# Reshaping an antibody interface on a MerR-type protein

The starting design was an antibody Fv set against an HTH merR-type domain-containing protein from Lacticaseibacillus nasuensis. Every structure and every effect on binding here was a computational judgment from a structure prediction model, with nothing measured.

Target sequence, possibly a single domain: MDRRFTEKLQDLDLSMGIGETSRVTGASQAQIRYWEKKGIITSFRREDGGNKRFNLNNVATIIFVQTMVEEGYTLAKAAALARQRLAQHDVIKHFIRERLQEYDETGTGVRANLGPLANDPGYDVVATIGEHVTIEKVKRAQEKG

Starting design: VH: EVQLLESGGGLVQPGGSLRLSCAASGFTFSKYAMSWVRQAPGKGLEWVSAISSKRAITYYADSVKGRFTISRDNSKNTLYLQMNSLRAEDTAVYYCAKYDVGLDYWGQGTLVTVSS VL: DIQMTQSPSSLSASVGDRVTITCRASQSIEDNLNWYQQKPGKAPKLLIYAADMLQSGVPSRFSGSGSGTDFTLTISSLQPEDFATYYCQQFLDEYLITFGQGTKVEIK

Structure prediction before any mutation:
């Protein structure tokens, strides 16, 4: 049980080519190339080369920008709002990466250990996630005397 | 294949009204902004009006504000231009165009002639 | 409002010639400029978007360049089917559109 949930997520290669990105998002390939030129999204290539790839952040940004433009926002404003949302998302991802220590399934939900309290390091913060989410301060078990 | 088919043009007296339609096919109409562009005989292109994909926002050239109304029916894949208080200078071929990275697909146009 | 001025207003060239058309904006529009081709009796066709991006299905002899206020459409080797009128078009906001007055290219 040594591999953390976060480490498994970091190992995933969740990307797609421009054709699949276009099908999934509904944006035309021309729109995707245009938004890349404008710096709204940034594609990459795998180590072995090949065609441009788009990660899940790119896909989410494309969907968000398209939705805003459909509602009548200018592209410039849609792009600014997308950057703001990605910055917020990155903060949440950083929190999860730093704090999610353990993740245990229970019969009725999930128990997630979020690690130690800074001002009370003998205790962990534990979230119980079912129909409701509760958060508790739990004294850390002593492994060795 | 993307197709845009304008209709409703014709001869009309000054001060009269006309309604243009543009039937769209070959793409998801509700995802794209649409525009009307006109061209007077022997003249260049003049943008007339645009409407966002969800009908929330409309835009007009100063020359037609208050006289023309753009609309769309996404359930019928149809763009409209209601033209009121027509003037001789409104005489033109009117094109319907789809907006993507520019006006990437255009109809063949419909002629509106305003003449007594 | 942003004025778009094309130069020349017309030109004559031979098959195989390199043709250059310019477009000047009255203020900076960054790279927010499109080029269109219109053949007699036909609707316009998008050639170039974002100053230098070639639209799908457009022959590679067409290219665009420029940013700010000065833009160029180049046809590297003019073909008989390229006689047409060419328009530049700014779109600093997607819905606020201004066309240049056009450049007519005639084949000798």
């Amino acid at each position: 049980m040594d591999r953390r949930f976060t480490e498994k997520l970091q190992d995933l290669d969740l990307s797609m080519g421009i054709g699949e990105t276009s099908r999934v998002t509904g944006a035309s390939q021309a729109q995707i190339r245009y938004w890349e030129k404008k710096g709204i999204i940034t594609s990459f290539r795998r180590e072995d080369g090949g065609n441009k790839r788009f990660n899940l952040n790119n896909v989410a940004t494309i969907i968000f920008v398209q939705t805003m433009v459909e509602e009548g926002y200018t592209l410039a404003k849609a792009a600014a709002l997308a950057r703001q949302r990605l910055a917020q998302h990155d903060v949440i991802k950083h929190f999860i990466r730093e704090r999610l220590q353990e993740y245990d399934e229970t019969g009725t939900g999930v128990r997630a250990n979020l690690g130690p309290l800074a001002n009370d390091p003998g205790y962990d913060v534990v979230a119980t996630i079912g129909e409701h989410v509760t958060i508790e301060k739990v004294k850390r078990a002593q492994e060795k005397g | 294949e993307v197709q845009l088919l304008e209709s409703g043009g014709g001869l009309v007296q000054p001060g009269g009204s006309l309604r243009l339609s543009c039937a769209a096919s070959g793409f998801t109409f509700s995802k794209y902004a649409m525009s009307w562009v006109r061209q007077a005989p022997g003249k260049g292109l003049e943008w007339v009006s645009a409407i966002s994909s969800k009908r929330a926002i409309t835009y007009y050239a100063d020359s037609v504000k208050g006289r023309f109304t753009i609309s769309r029916d996404n359930s019928k894949n149809t763009l409209y231009l209601q033209m009121n208080s027509l003037r001789a200078e409104d005489t033109a071929v009117y094109y319907c165009a789809k907006y993507d990275v520019g006006l990437d697909y255009w109809g063949q146009g419909t002629l509106v002639t305003v003449s007594s | 409002d942003i004025q778009m001025t094309q130069s020349p207003s017309s030109l004559s060239a031979s098959v195989g010639d390199r043709v250059t058309i310019t477009c000047r904006a009255s203020q900076s529009i960054e790279d927010n400029l499109n080029w269109y081709q219109q053949k007699p009796g036909k609707a316009p066709k998008l050639l170039i978007y974002a100053a230098d991006m070639l639209q799908s299905g457009v022959p590679s002899r067409f290219s665009g360049s420029g940013s700010g206020t000065d833009f160029t459409l180049t046809i590297s080797s003019l073909q008989p089917e390229d006689f047409a009128t060419y328009y530049c078009q700014q779109f600093l906001d997607e819905y606020l559109i201004t066309f240049g007055q056009g450049t007519k290219v005639e084949i000798k």

Numbering runs sequentially along each chain. The heavy chain's CDR-H2 lay against target Glu70 and Gly72, while CDR-H3 reached target Ser28, Ala30, Gln31 and Tyr34. On the light chain, CDR-L1 and CDR-L2 faced a basic helical patch made of target Arg33, Lys37 and Lys38, and CDR-L3 touched target Tyr34 and Leu75. Each trial was made on, and compared with, the best design up to that point, called the parent sequence.

## Trial 1: heavy S53A

Heavy Ser53, in CDR-H2, rested against target Glu70 and hydrogen-bonded to its backbone. With alanine there, the design was more likely to bind, by the model, and it became the parent sequence.

Ala53 kept the packing and made a backbone-to-backbone hydrogen bond with Glu70. The serine hydroxyl was apparently dispensable, perhaps because a methyl group could fill the space without a polar atom having to shed its water.

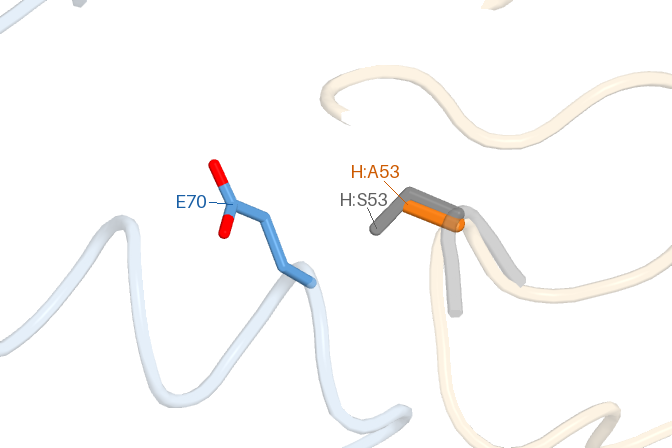
Heavy S53A beside target Glu70, with the old side chain in gray, the new one in orange and the target in blue. In every panel, a dashed line is a polar contact in that particular model; some don't hold up in repeat predictions, and the text doesn't count them.

## Trial 2: heavy A53G

Next, glycine replaced that same alanine, removing the methyl group that lay against target Glu70. The design ranked worse, and Ala53 stayed.

Gly53 only grazed Glu70, and across the interface light Glu94 lost a hydrogen bond to the backbone of target Leu75. Taken with serine, this suggested that the position wanted a small side chain to lean on the target. Glycine's flexibility may also have loosened the loop.

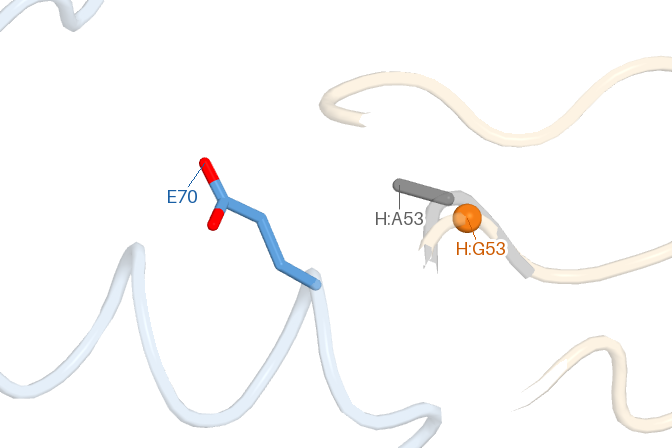
Heavy A53G next to target Glu70.

## Trial 3: heavy V101W

Heavy Val101, in CDR-H3, nestled among target Ala30, Gln31 and Tyr34. Exchanging it for tryptophan was predicted to be severely damaging, and the valine was retained.

The model could no longer place the antibody reliably, so there were no new contacts to read. Most likely, the large indole ring could not fit where a compact valine had sat against the helix.

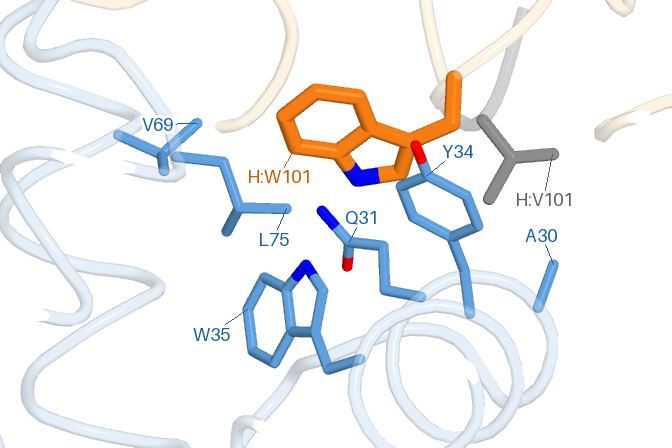
Heavy V101W with target Ala30, Gln31, Tyr34, Trp35, Val69 and Leu75.

## Trial 4: heavy K31R and light M53F

Heavy Lys31, in CDR-H1, lay against target Glu70, and light Met53, in CDR-L2, lay against target Arg33 and Lys37. With arginine and phenylalanine in their respective places, the design ranked better, and both edits entered the parent sequence.

Each new residue kept its predecessor's partners. Light Tyr49 also settled onto target Ala30, while heavy Asp100 gave up its hydrogen bond to target Gln31. Arginine preserved a positive charge near a glutamate, and an aromatic face can sit well against long basic side chains. Either might have helped, but this trial could not separate them.

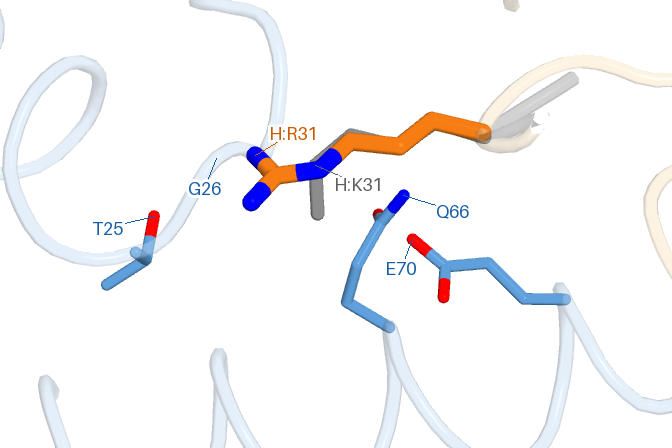
Heavy K31R with target Thr25, Gly26, Gln66 and Glu70.

## Trial 5: heavy D100L

Heavy Asp100, in CDR-H3, hydrogen-bonded to target Ser28. Leucine in its place left the design far less likely to bind, by the model, so the parent sequence stood.

No dependable complex emerged. Leucine branches like aspartate but cannot accept a side-chain hydrogen bond, so the edit probably removed a polar anchor and put a nonpolar group beside the serine hydroxyl.

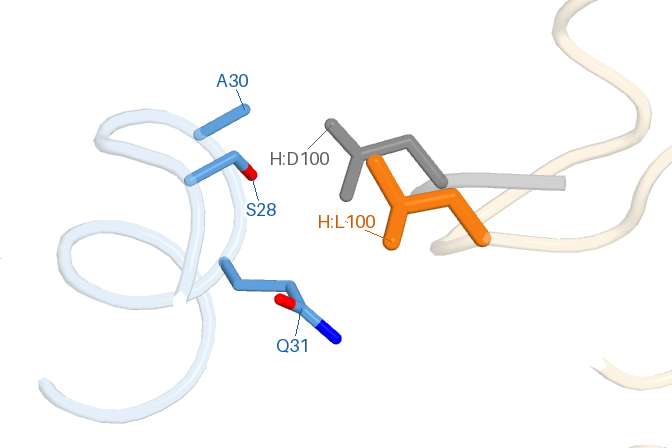
Heavy D100L near target Ser28, Ala30 and Gln31.

## Trial 6: heavy Y32F and light F53Y

This trial removed one ring hydroxyl and added another. Heavy Tyr32 had merely brushed target Gly26 and Ser28, while light Phe53 lay against target Arg33 and Lys37. The pair was predicted to be damaging and was dropped.

Heavy Phe32 held no lasting contact, light Tyr53 packed as phenylalanine had, and heavy Arg31 gained a hydrogen bond to the backbone of target Thr25. These contacts did not explain the decline, and neither edit could be singled out.

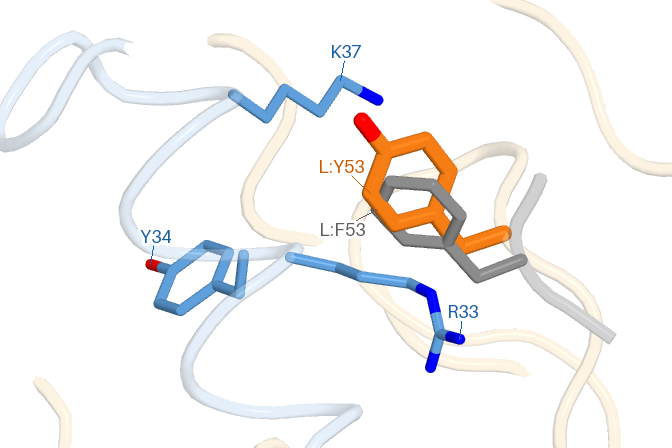
Light F53Y against target Arg33, Tyr34 and Lys37.

## Trial 7: light D31E and N32D

In CDR-L1, light Asp31 leaned on target Lys37 and formed salt bridges with it and with Lys38. Its neighbor, light Asn32, hydrogen-bonded to target Tyr34 and Lys38. Changing them to glutamate and aspartate was predicted to be advantageous, and both edits were carried forward.

Glu31 still touched Lys37 but without the salt bridges. Asp32 now paired with Lys38, and it packed against Tyr34 while keeping that hydrogen bond. The loop had gained a negative charge opposite a basic patch, a plausible source of the improvement, although neither edit was tested alone.

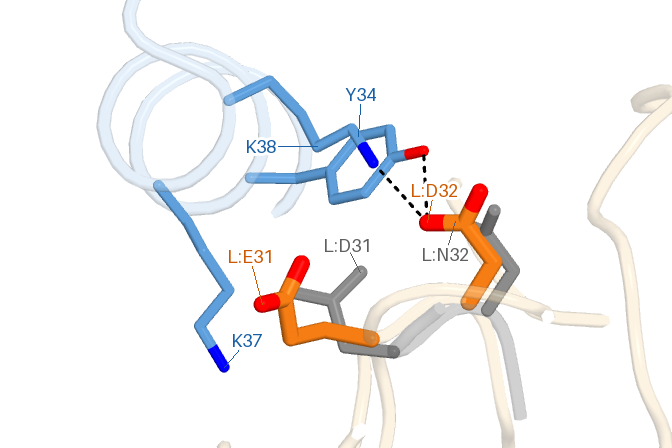
Light D31E and N32D facing target Tyr34, Lys37 and Lys38.

## Trial 8: heavy S52T and light F91S

Heavy Ser52, in CDR-H2, just reached target Gly72, and light Phe91, in CDR-L3, sat against target Tyr34. The version with threonine and serine at these respective positions ranked worse, leaving the parent sequence unchanged.

Neither new residue stayed in touch with the target, although heavy Asp100 regained its packing and hydrogen bond with target Gln31. Losing the aromatic partner of Tyr34 seemed the likelier cost, but the threonine may have contributed.

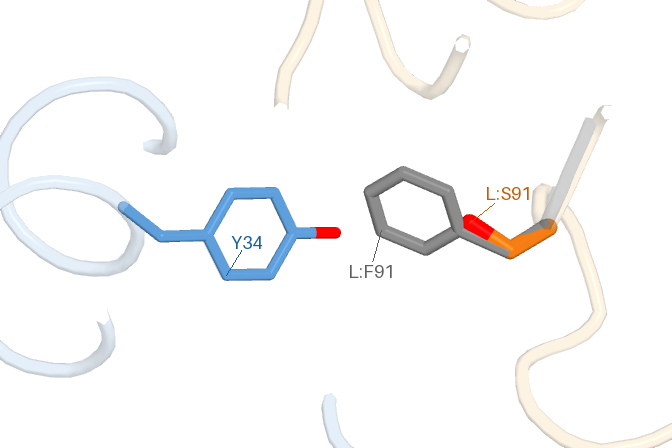
Light F91S beside target Tyr34.

## Trial 9: heavy Y32H and R55G

Heavy Tyr32, at the fringe of target Gly26 and Ser28, became histidine, and heavy Arg55, which lay on target Glu71 from CDR-H2, became glycine. The edits were predicted to be tolerated, but with no real gain they were not kept.

Both positions lost touch with the target, while heavy Arg31 picked up a hydrogen bond to target Gln66. Either the old contacts mattered little or the new bond offset their loss.

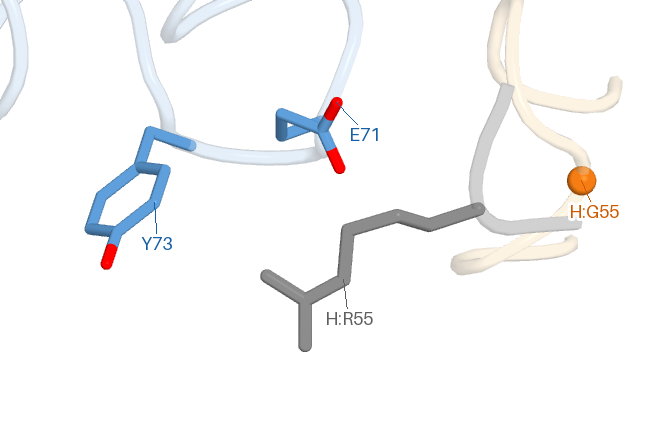
Heavy R55G with target Glu71 and Tyr73.

## Trial 10: light D52A and F53K

In CDR-L2, light Asp52 formed a salt bridge with target Lys37, and light Phe53 covered target Arg33 and Lys37. With alanine and lysine substituted, the design ranked far worse and was set aside.

Its placement on the target became uncertain. Together the edits removed an acid, removed a ring and brought a positive charge up to a positive surface. Repulsion was a reasonable suspect, though each edit's share remained unknown.

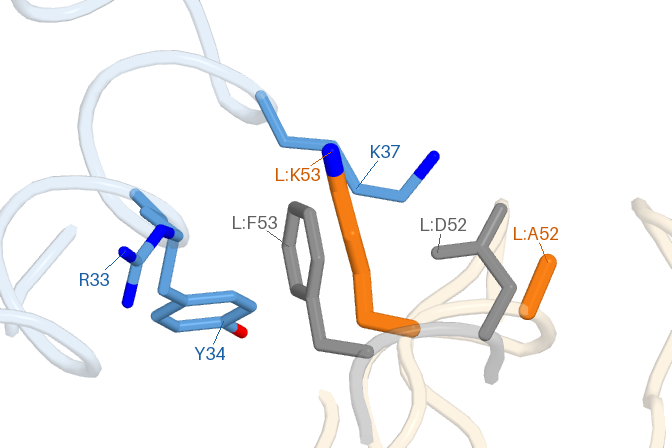
Light D52A and F53K opposite target Arg33, Tyr34 and Lys37.

## Trial 11: heavy R55G and light L96Q

Heavy Arg55 was again taken off target Glu71 by a change to glycine. This time glutamine also replaced light Leu96, a CDR-L3 residue with no consistent target contact. The design ranked about level with the parent sequence, which was retained.

Neither new residue engaged the target. Since the arginine had now been removed in different pairings without an evident cost, its contact with Glu71 was probably peripheral.

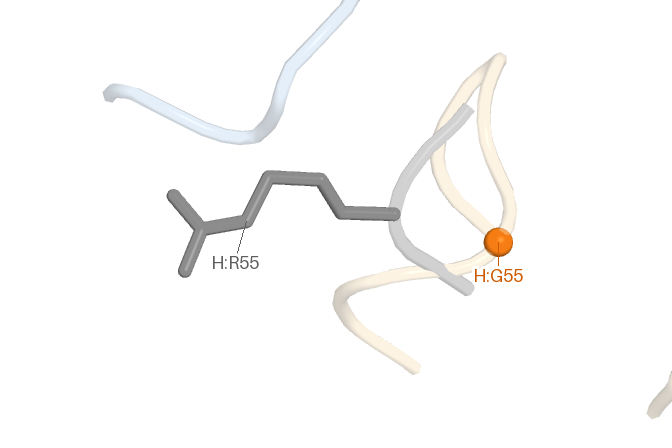
Heavy R55G, with the old binder laid onto the new pose and no target residue near enough to be drawn.

## Trial 12: light F53T

Here light Phe53, the ring against target Arg33 and Lys37, was changed alone to threonine. By the model, the result was less likely to bind, so phenylalanine stayed.

Thr53 hydrogen-bonded to Lys37 but no longer packed against either residue. Broad contact with these long side chains appeared to be worth more than a small polar link. Size was probably not the whole story, since the tyrosine and lysine versions had also fallen behind, albeit alongside other edits.

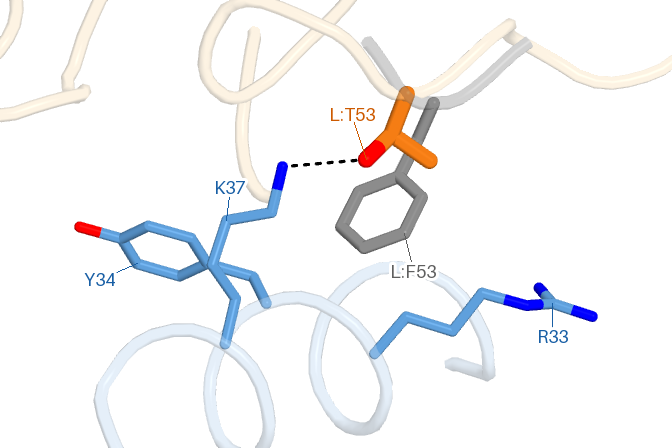
Light F53T near target Arg33, Tyr34 and Lys37.

## Trial 13: heavy Y59L and D100E

Heavy Tyr59, which skimmed target Gly72 from CDR-H2, became leucine, and heavy Asp100, the partner of target Ser28, was lengthened to glutamate. The combination ranked worse and was not adopted.

Leu59 made no stable contact. Glu100 kept the hydrogen bond and added packing against target Ser28 and Gln31, so the contacts offered no clear explanation. The longer acid may have strained the loop, or the missing tyrosine may have mattered.

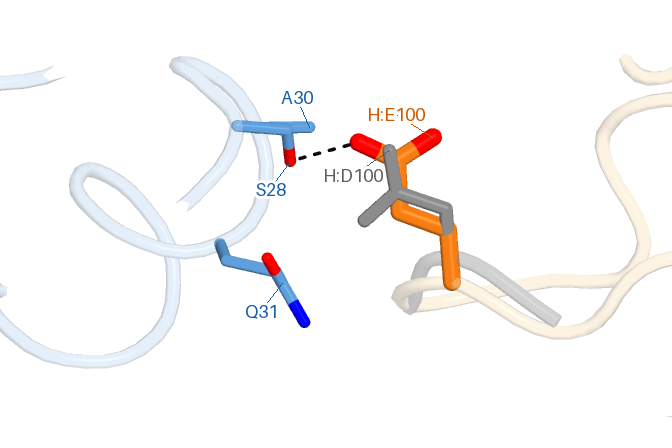
Heavy D100E with target Ser28, Ala30 and Gln31.

## Trial 14: light A50W and E94Y

Light Ala50, in CDR-L2, sat against target Tyr34 and hydrogen-bonded through its backbone to target Lys37. Light Glu94, in CDR-L3, lay along target Thr74 and Leu75 and hydrogen-bonded to the latter's backbone. Introducing tryptophan and tyrosine, respectively, was predicted to be highly damaging, and the parent sequence was kept.

The model found no convincing arrangement for the complex. Tryptophan may have crowded the helix, tyrosine may have broken the backbone contact, or both.

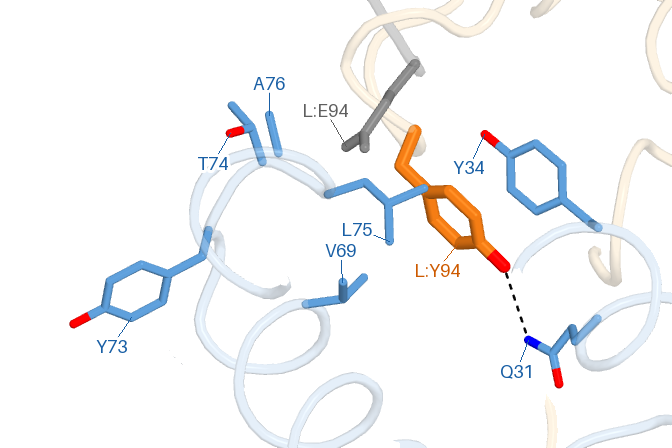
Light E94Y among target Gln31, Tyr34, Val69, Tyr73, Thr74, Leu75 and Ala76.

## The resulting design

The best design overall came from trial 7 and carried heavy K31R and S53A with light D31E, N32D and M53F. It ranked far better than the start, with a confidently predicted interface.

Final design: VH: EVQLLESGGGLVQPGGSLRLSCAASGFTFSRYAMSWVRQAPGKGLEWVSAISAKRAITYYADSVKGRFTISRDNSKNTLYLQMNSLRAEDTAVYYCAKYDVGLDYWGQGTLVTVSS VL: DIQMTQSPSSLSASVGDRVTITCRASQSIEEDLNWYQQKPGKAPKLLIYAADFLQSGVPSRFSGSGSGTDFTLTISSLQPEDFATYYCQQFLDEYLITFGQGTKVEIK

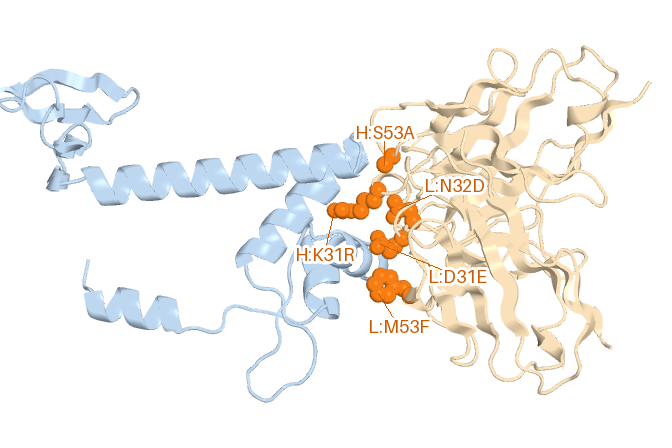
The whole final complex, with the target in pale blue, the binder in pale orange and side chains that differ from the start as orange spheres.

## What this target wanted

The predictions favored acids and an aromatic ring opposite the target's basic helix. Light Glu30 and Asp32 paired with target Lys38, light Asp52 paired with target Lys37, and light Phe53 lay across target Arg33 and Lys37. Around target Tyr34, the favored design had compact residues at heavy Val101 and light Ala50 and a ring at light Phe91.

At target Glu70, it placed positive charges, heavy Arg31 and Lys54, together with the small methyl group of heavy Ala53. Heavy Asp100 supplied a short polar link to target Ser28, and light Glu94 reached the backbone of target Leu75. Heavy Arg55 and light Leu96 looked open to change.

On their own, the edits the predictions disfavored were a bulky ring at heavy 101, a nonpolar leucine at heavy 100, glycine at heavy 53 and a small polar residue at light 53. Paired edits also cautioned against making CDR-L2 more positive, removing the ring at light 91, or putting large aromatics at light 50 and 94.